Biochemist: The target is an HTH cro/C1-type domain-containing protein from Alphaproteobacteria: MADLPDDWDDAPEFDATNSADPDAAGMLKVSRAVLGLTQQRLADLMDIPLATLRNWEQRRTVPDDAARTLITLLFRHPREVAAMLETDRAA

The starting nanobody, numbered sequentially, is: QVQLVETGGGLVQAGGSLRLSCAASGNIFSGHSLGWYRQAPGKQRELVAAILSNGKTLYADSVQGRFTISRDNAKNAVYLQMNSLTPEDTAVYFCNAFDLGASPSSPSPLYWGQGTQVTVSS

Computed backbone of the complex, before any changes:
């Protein structure tokens, strides 16, 4: 079962919906759950106000491009990004 | 390469139930977390539920108490039981496996399958 036929990947791809990252709220919630953090702890790690993080998770506001980039990195590599942020803060 | 295939969608009346299944190629489920997301036309894909490698579950506020995520590592499968459906649950549902605490040596690309359509009529 590990070896798929070579033509398995030839299926037509959908438009952008097959490659889209989730919304920022979803990415934040998953990242917090993976890291075992409260909203307060994640806000502290990201050096943002708690209210800002809560607003993003509730989809009341949308992060700017730079914040969304960080959130996306955190979602894709939660432990690695969190470790880098913790090291920087501990210095 | 990991490929994920969603099944179990369909048309259902409000108040009804559906059970979605997601099968994966390869043996990735025991080492990864799994998630269900949904996307309605014109909206961003949103988290519905996730089940982490340690068994912890989380849910979007809008589905808490109505949906249940589960996994069967022996079958390389993840499931979403959806009860008390409303028309607002209408969407294409996607599963994924995501890299959780992997060192740089075990990246897991984020892939979405074709999705499965769930339509809830009033």
């Amino acid at each position: 079962m590990a070896d798929l036929p070579d033509d398995w990947d030839d299926a037509p791809e959908f438009d952008a919906t097959n490659s889209a990252d989730p919304d920022a709220a979803g990415m934040l919630k998953v990242s917090r759950a993976v890291l075992g953090l409260t909203q307060q702890r994640l806000a502290d790690l990201m050096d943002i106000p708690l209210a800002t993080l809560r607003n993003w998770e509730q989809r009341r506001t949308v992060p700017d491009d730079a914040a969304r980039t960080l959130i996306t990195l955190l979602f894709r590599h939660p432990r690695e990004v969190a470790a880098m942020l913790e090291t920087d803060r501990a210095a | 390469q990991v490929q994920l295939v969603e099944t179990g969608g369909g048309l259902v009346q409000a108040g009804g139930s559906l059970r979605l299944s997601c099968a994966a190629s390869g043996n990735i489920f025991s080492g990864h977390s799994l998630g269900w997301y949904r996307q309605a036309p014109g909206k961003q894909r949103e988290l519905v539920a996730a089940i982490l490698s340690n068994g912890k579950t989380l849910y979007a506020d809008s589905v808490q108490g109505r949906f249940t995520i589960s996994r069967d590592n022996a079958k390389n499968a993840v499931y979403l039981q959806m009860n008390s459906l409303t028309p607002e649950d209408t969407a294409v549902y996607f599963c994924n496996a995501f890299d959780l605490g992997a060192s740089p040596s075990s990246p897991s690309p984020l892939y979405w399958g074709q999705g499965t359509q769930v339509t809830v009529s009033s």

Structural biologist: None of these binders has been made or assayed, so every structure and binding effect is a prediction.

Biochemist: What does L100I/A102T/S103G do? In the binder's CDR3, L100 rests against the target's V34, while A102 and S103 graze its E80.

Structural biologist: Predicted binding is about the same, so the starting design remains the parent. I100 keeps the V34 contact, as a similarly sized hydrophobic residue might. T102 brushes the target's R79, G103 stays near E80, and binder D61 gains a salt bridge to target K29 without an evident benefit.

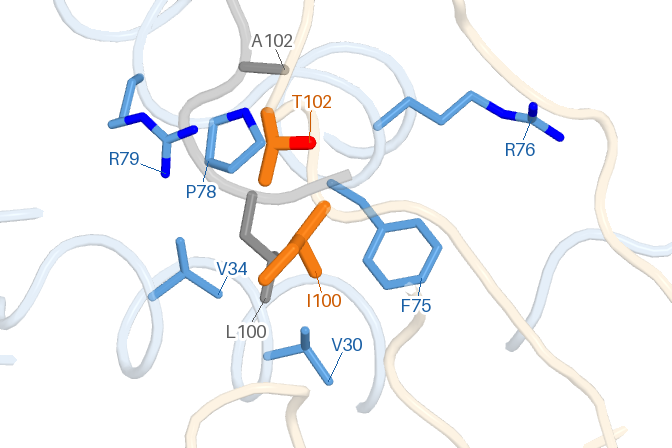
L100I and A102T near target V34, P78 and R79, with old side chains gray, new ones orange and target residues blue. Throughout, dashed lines are the polar contacts of just the one model drawn; the text follows the consensus of the predictions, so the two can differ.

Biochemist: And L52D/L100F/L110N? Binder L52, in CDR2, lies against target A33 and V34, L100 also meets V34, and L110, in CDR3, meets target F75.

Structural biologist: This mutant is predicted to bind worse and is dropped. It has no reliable placement, so I can't describe new contacts. Two leucines facing hydrophobic groups become charged or polar, a plausible cost, though F100 could contribute.

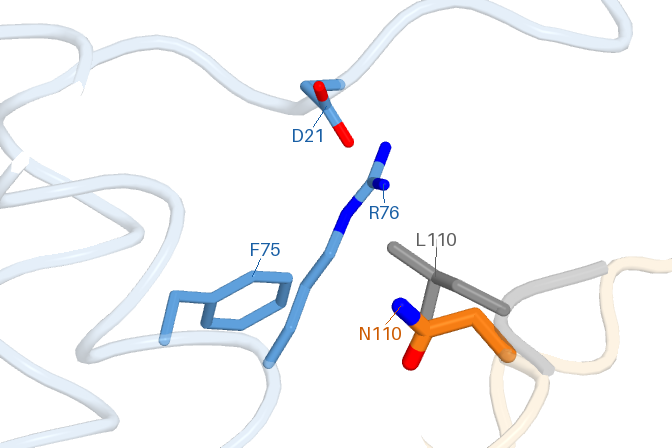
L110N, overlaid on the parent's pose, with target D21, F75 and R76.

Biochemist: What about L58F/L100A/S103K? Binder L58, in CDR2, touches target A33, L100 touches V34, and S103 skims E80.

Structural biologist: That is a predicted loss, with no trustworthy pose, and the parent stays. Lysine might complement E80, but phenylalanine may crowd the A33 helix and alanine may fall short of V34. Their effects can't be separated.

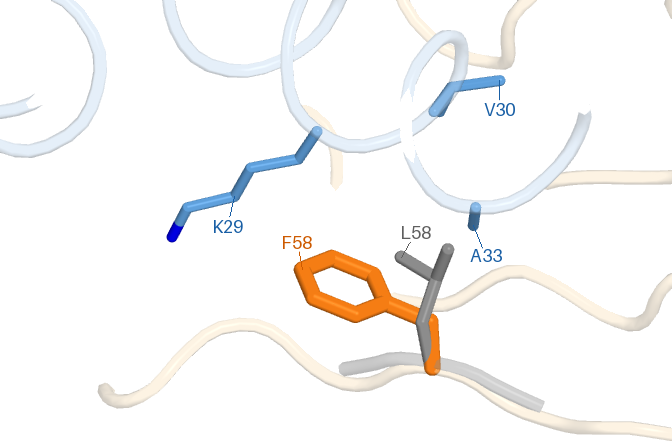
L58F, overlaid on the parent's pose, with target K29, V30 and A33.

Biochemist: Take L52F/P104N. Binder L52 covers target A33 and V34, and P104 leans on target E80.

Structural biologist: It underperforms in silico and is set aside. The binding geometry is uncertain. An aromatic ring may fit poorly where leucine sat, or losing proline may loosen CDR3.

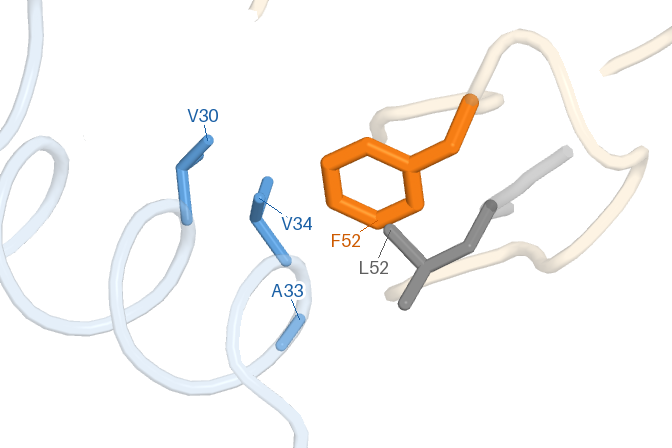
L52F with target V30, A33 and V34.

Biochemist: How does D99W fare alone? That CDR3 aspartate only brushes the target's R76 and P78.

Structural biologist: Predicted binding is weaker, so aspartate stays. No dependable pose emerges, but the swap removes a negative charge near an arginine and adds considerable bulk. Either could matter, as could a change in loop shape.

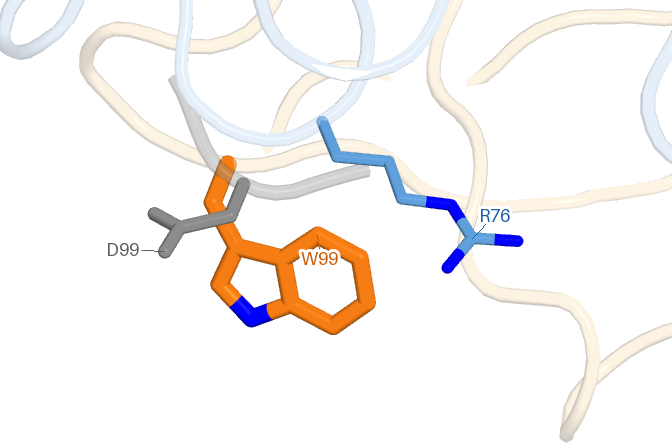
D99W, overlaid on the parent's pose, with target R76.

Biochemist: And L100P, replacing the binder leucine that rests on target V34?

Structural biologist: The mutant is predicted to bind worse than the parent, which we keep. Its position on the target is unresolved. Proline shortens the side chain and restricts the backbone, which may not suit the loop in this parent.

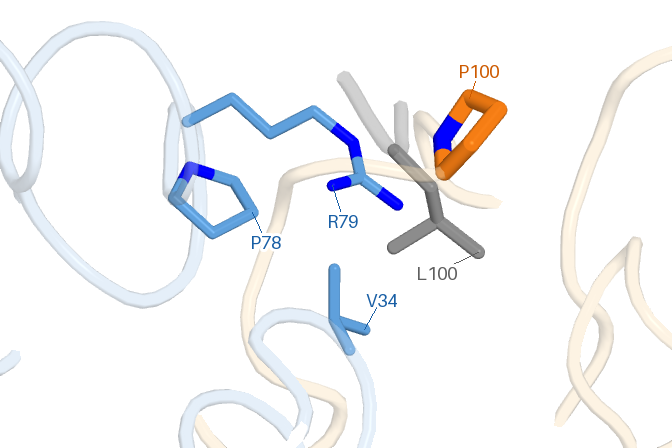
L100P, overlaid on the parent's pose, with target V34, P78 and R79.

Biochemist: What happens with K56D/L110R? Binder K56, in CDR2, grazes target A33, and L110 sits against target F75.

Structural biologist: We get a predicted loss and no convincing complex, so neither swap is kept. Arginine brings a positive charge near the target's R76 and gives up leucine's fit to F75. That is my guess, although the charge reversal at 56 could also be responsible.

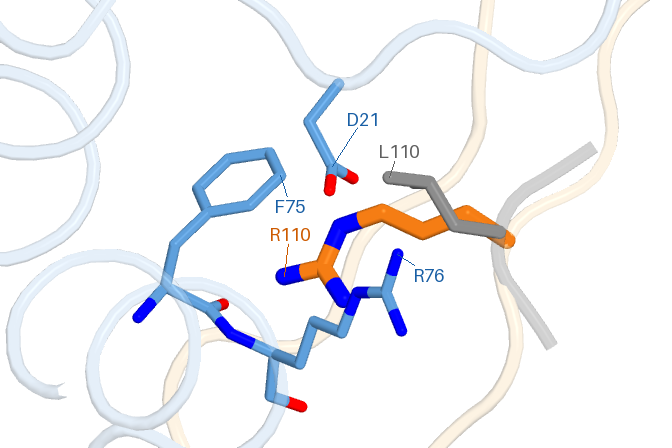
L110R, overlaid on the parent's pose, with target D21, F75 and R76.

Biochemist: Consider F98L/A102G, both in CDR3. F98 contacts the target's V30, and A102 lightly touches its E80.

Structural biologist: This one outperforms the parent in silico and replaces it. L98 contacts target P78 instead of V30, while G102 has no consistent partner. A smaller hydrophobic side chain and a more flexible backbone may let the loop settle differently, but neither swap can take the credit alone.

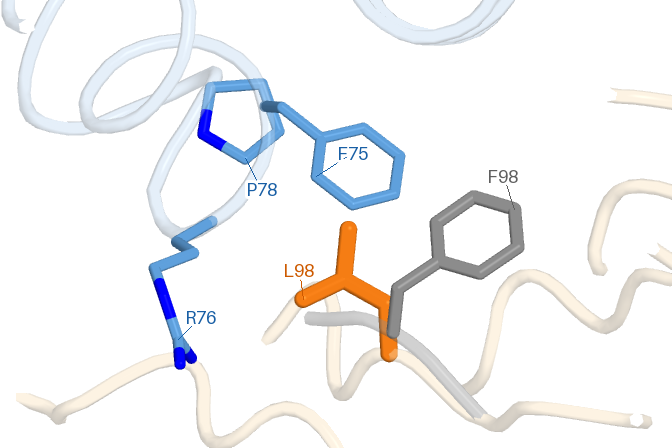
F98L with target F75, R76 and P78, the old binder overlaid on the new pose.

Biochemist: From that parent, what does L52Y/S108K/L110Y do? Binder L52 meets target A33 and V34, S108 skims R76, and L110 meets F75.

Structural biologist: Predicted binding is far weaker, and the mutant is discarded. Without a credible pose I can only infer that the tyrosines are too bulky or polar for the leucine sites, or that lysine is repelled by R76.

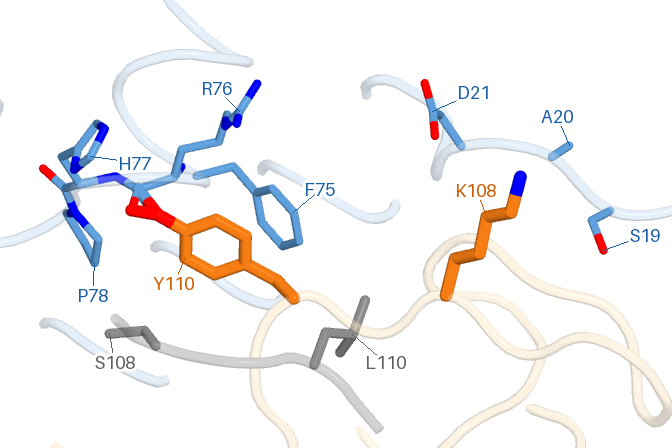
L110Y and S108K with target D21, F75, R76 and their neighbors.

Biochemist: What about L100P/G101S? In this parent, L100 touches target V34 and P78, and G101 just reaches target R79.

Structural biologist: It's a large predicted loss, so the parent stands. The mutant can't be placed with confidence. Both swaps restrict the backbone at adjacent positions, perhaps blocking a shape this version of CDR3 needs.

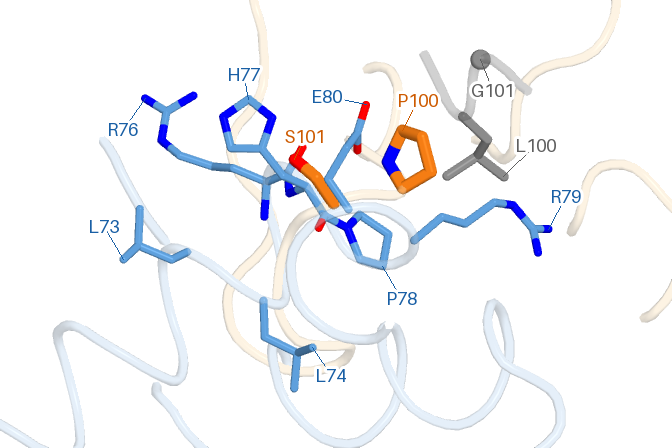
L100P and G101S, overlaid on the parent's pose, with target R76, P78, R79 and E80.

Biochemist: And L52P/L58I, in CDR2? L52 lies on the target's A33 and V34, and L58 now touches its V30.

Structural biologist: The pair is predicted to bind far worse and isn't carried forward. Again the pose is unreliable. Proline could distort the backbone and uncover A33 and V34. The isoleucine swap is chemically milder, but isn't examined separately.

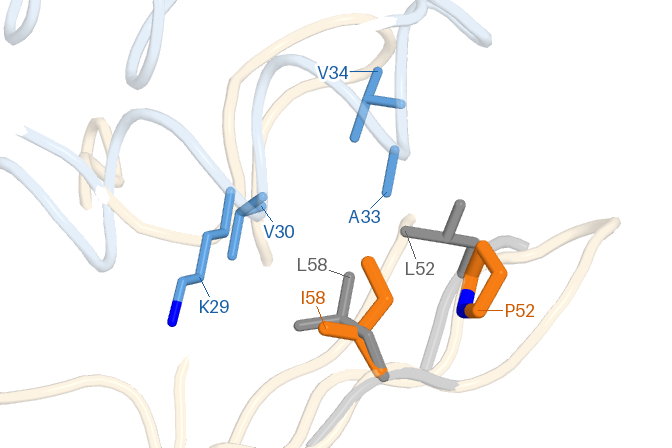
L58I and L52P, overlaid on the parent's pose, with target K29, V30, A33 and V34.

Biochemist: How about G101S/P104I? These binder residues make only glancing contact, with target R79 and E80 respectively.

Structural biologist: Here we have a predicted gain and a new parent. I104 rests against target H77, S101 has no steady partner, and framework L47 picks up target K29. Isoleucine probably offers the H77 region more hydrophobic surface, though the serine could help by shaping the loop.

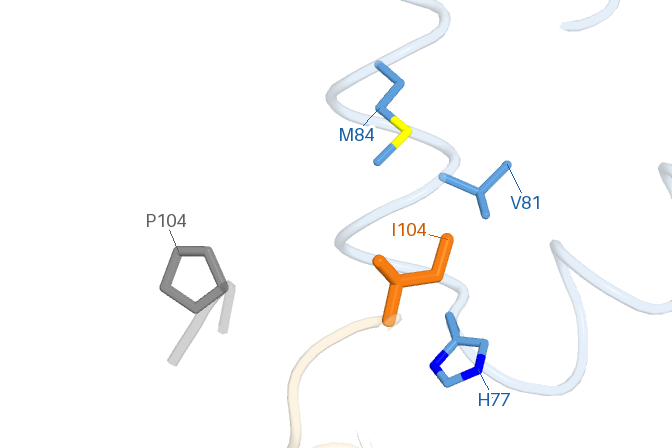
P104I with target H77, V81 and M84, the old binder overlaid on the new pose.

Biochemist: What does S33I/L58V/L100P do? Binder S33, in CDR1, grazes target V30, and L58 contacts K29 and V30. L100 touches V34 and P78, and its backbone hydrogen-bonds to R79.

Structural biologist: Predicted binding is stronger, making this the parent. I33 covers target V30 and V34, V58 keeps K29, and P100 keeps P78. The backbones of binder L47 and G102 gain hydrogen bonds to target D23 and H77, respectively. Proline featured in two earlier losses, so context seems to matter. Perhaps I33 takes over V34, freeing position 100 from that job.

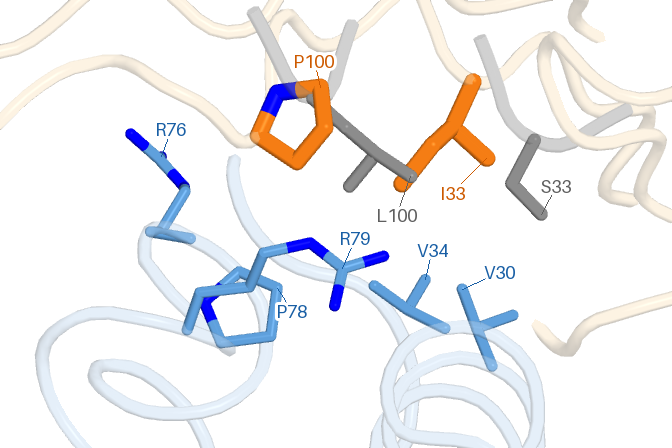
L100P and S33I with target V30, V34, R76, P78 and R79.

Biochemist: And L98W/G102S/S103N? Binder L98 now lies against target F75 and R76, G102 has that backbone bond to H77, and S103 brushes H77 and E80.

Structural biologist: Predicted binding hardly changes, and the parent is retained. The pose shifts, with W98 touching target V30 and F75 and hydrogen-bonding to the F75 backbone. S102 adds a hydrogen bond to H77, and N103 leans on E80. The contacts don't explain why this brings no gain.

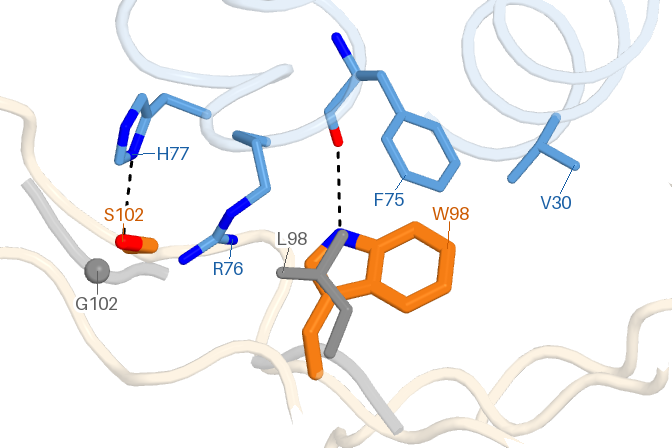
L98W and G102S with target V30, F75, R76 and H77.

Biochemist: What about S108G? That CDR3 serine only skims the target's R76.

Structural biologist: It comes out level in silico, so serine stays. G108 has no lasting contact, binder L110 loses target F75, and W112 loses its hydrogen bond to the backbone of target A20. The serine side chain seems dispensable, and those two contacts may not be essential here.

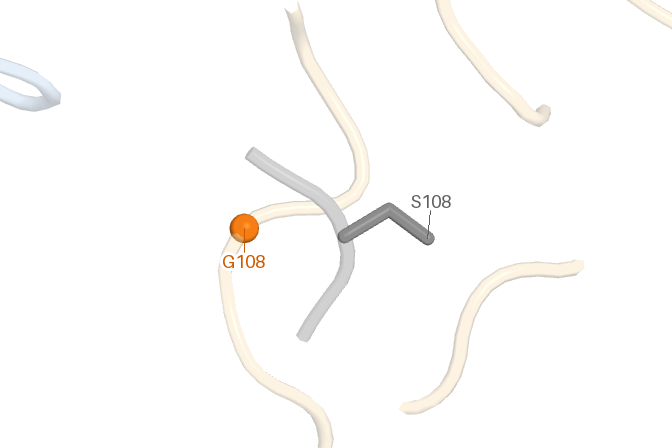
S108G, with no target residue close enough to be drawn.

Biochemist: How does I33V fare? Binder I33 sits against target V30 and V34.

Structural biologist: It is predicted to bind better and becomes the parent. V33 only grazes those valines, and the pose shifts. Binder P100 gains a backbone-to-backbone hydrogen bond with target R79, S103 hydrogen-bonds to E80, and P109 meets H77. The L98 contact with F75, the P100 contact with P78 and the W112 bond to A20 all go. Removing one carbon may let the nanobody tilt so that CDR3 fits better.

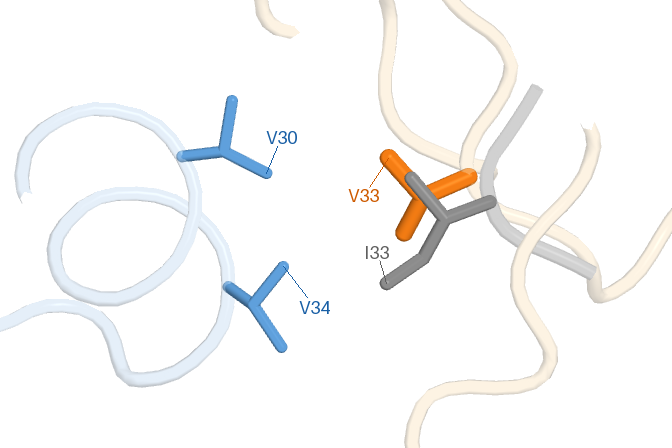
I33V with target V30 and V34.

Biochemist: And L52N/L110F? Binder L52 still covers target A33 and V34, and L110 touches F75.

Structural biologist: Predicted binding is much weaker, so the parent is kept. F110 still meets F75, but N52 merely brushes A33. Binder P100 regains P78, while the contacts of S103 with E80, I104 with M84 and P109 with H77 vanish. Asparagine probably suits the hydrophobic patch poorly, though the larger F110 could also displace CDR3.

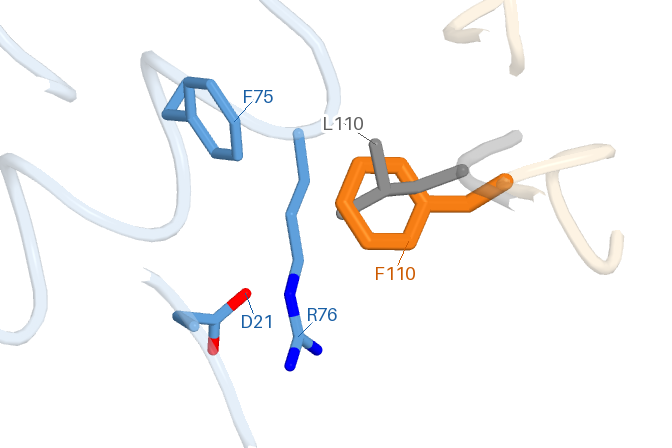
L110F with target D21, F75 and R76.

Biochemist: Which design comes out best overall?

Structural biologist: The I33V mutant, which has a confidently modelled interface and is predicted to bind far better than the start. It carries S33V/L58V/F98L/L100P/G101S/A102G/P104I: QVQLVETGGGLVQAGGSLRLSCAASGNIFSGHVLGWYRQAPGKQRELVAAILSNGKTVYADSVQGRFTISRDNAKNAVYLQMNSLTPEDTAVYFCNALDPSGSISSPSPLYWGQGTQVTVSS

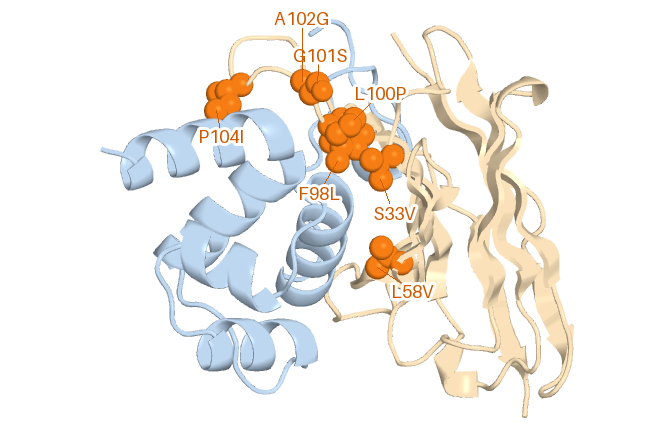
The final complex, target pale blue and binder pale orange, with side chains that differ from the start as orange spheres.

Biochemist: So what does this target want from a binder?

Structural biologist: The predictions favor aliphatic side chains along the target helix from G26 to V34: binder L47 on G26 and V30, L52 on A33 and V34, and V58 on K29. At binder position 33, valine is preferred to isoleucine despite touching less.

Along the target's F75 to M84 stretch, they favor hydrophobic contacts interspersed with hydrogen bonds. Binder L98 meets R76, L110 meets F75, and I104 meets H77, E80 and M84. P100 and the small residues S101, G102 and S103 supply hydrogen bonds to H77, R79 and E80.

The framework contributes too. Y37 and W112 rest on target P22, Q44 and R45 engage D23, and E46 and D61 form salt bridges with R59 and K29, respectively.

The predictions argue against tryptophan at 99, and against proline at 100 without the accompanying swaps. They also favor keeping L52 and L110: every mutant replacing either is a predicted loss, whether the newcomer is charged, polar, aromatic or proline, although each carries other swaps too.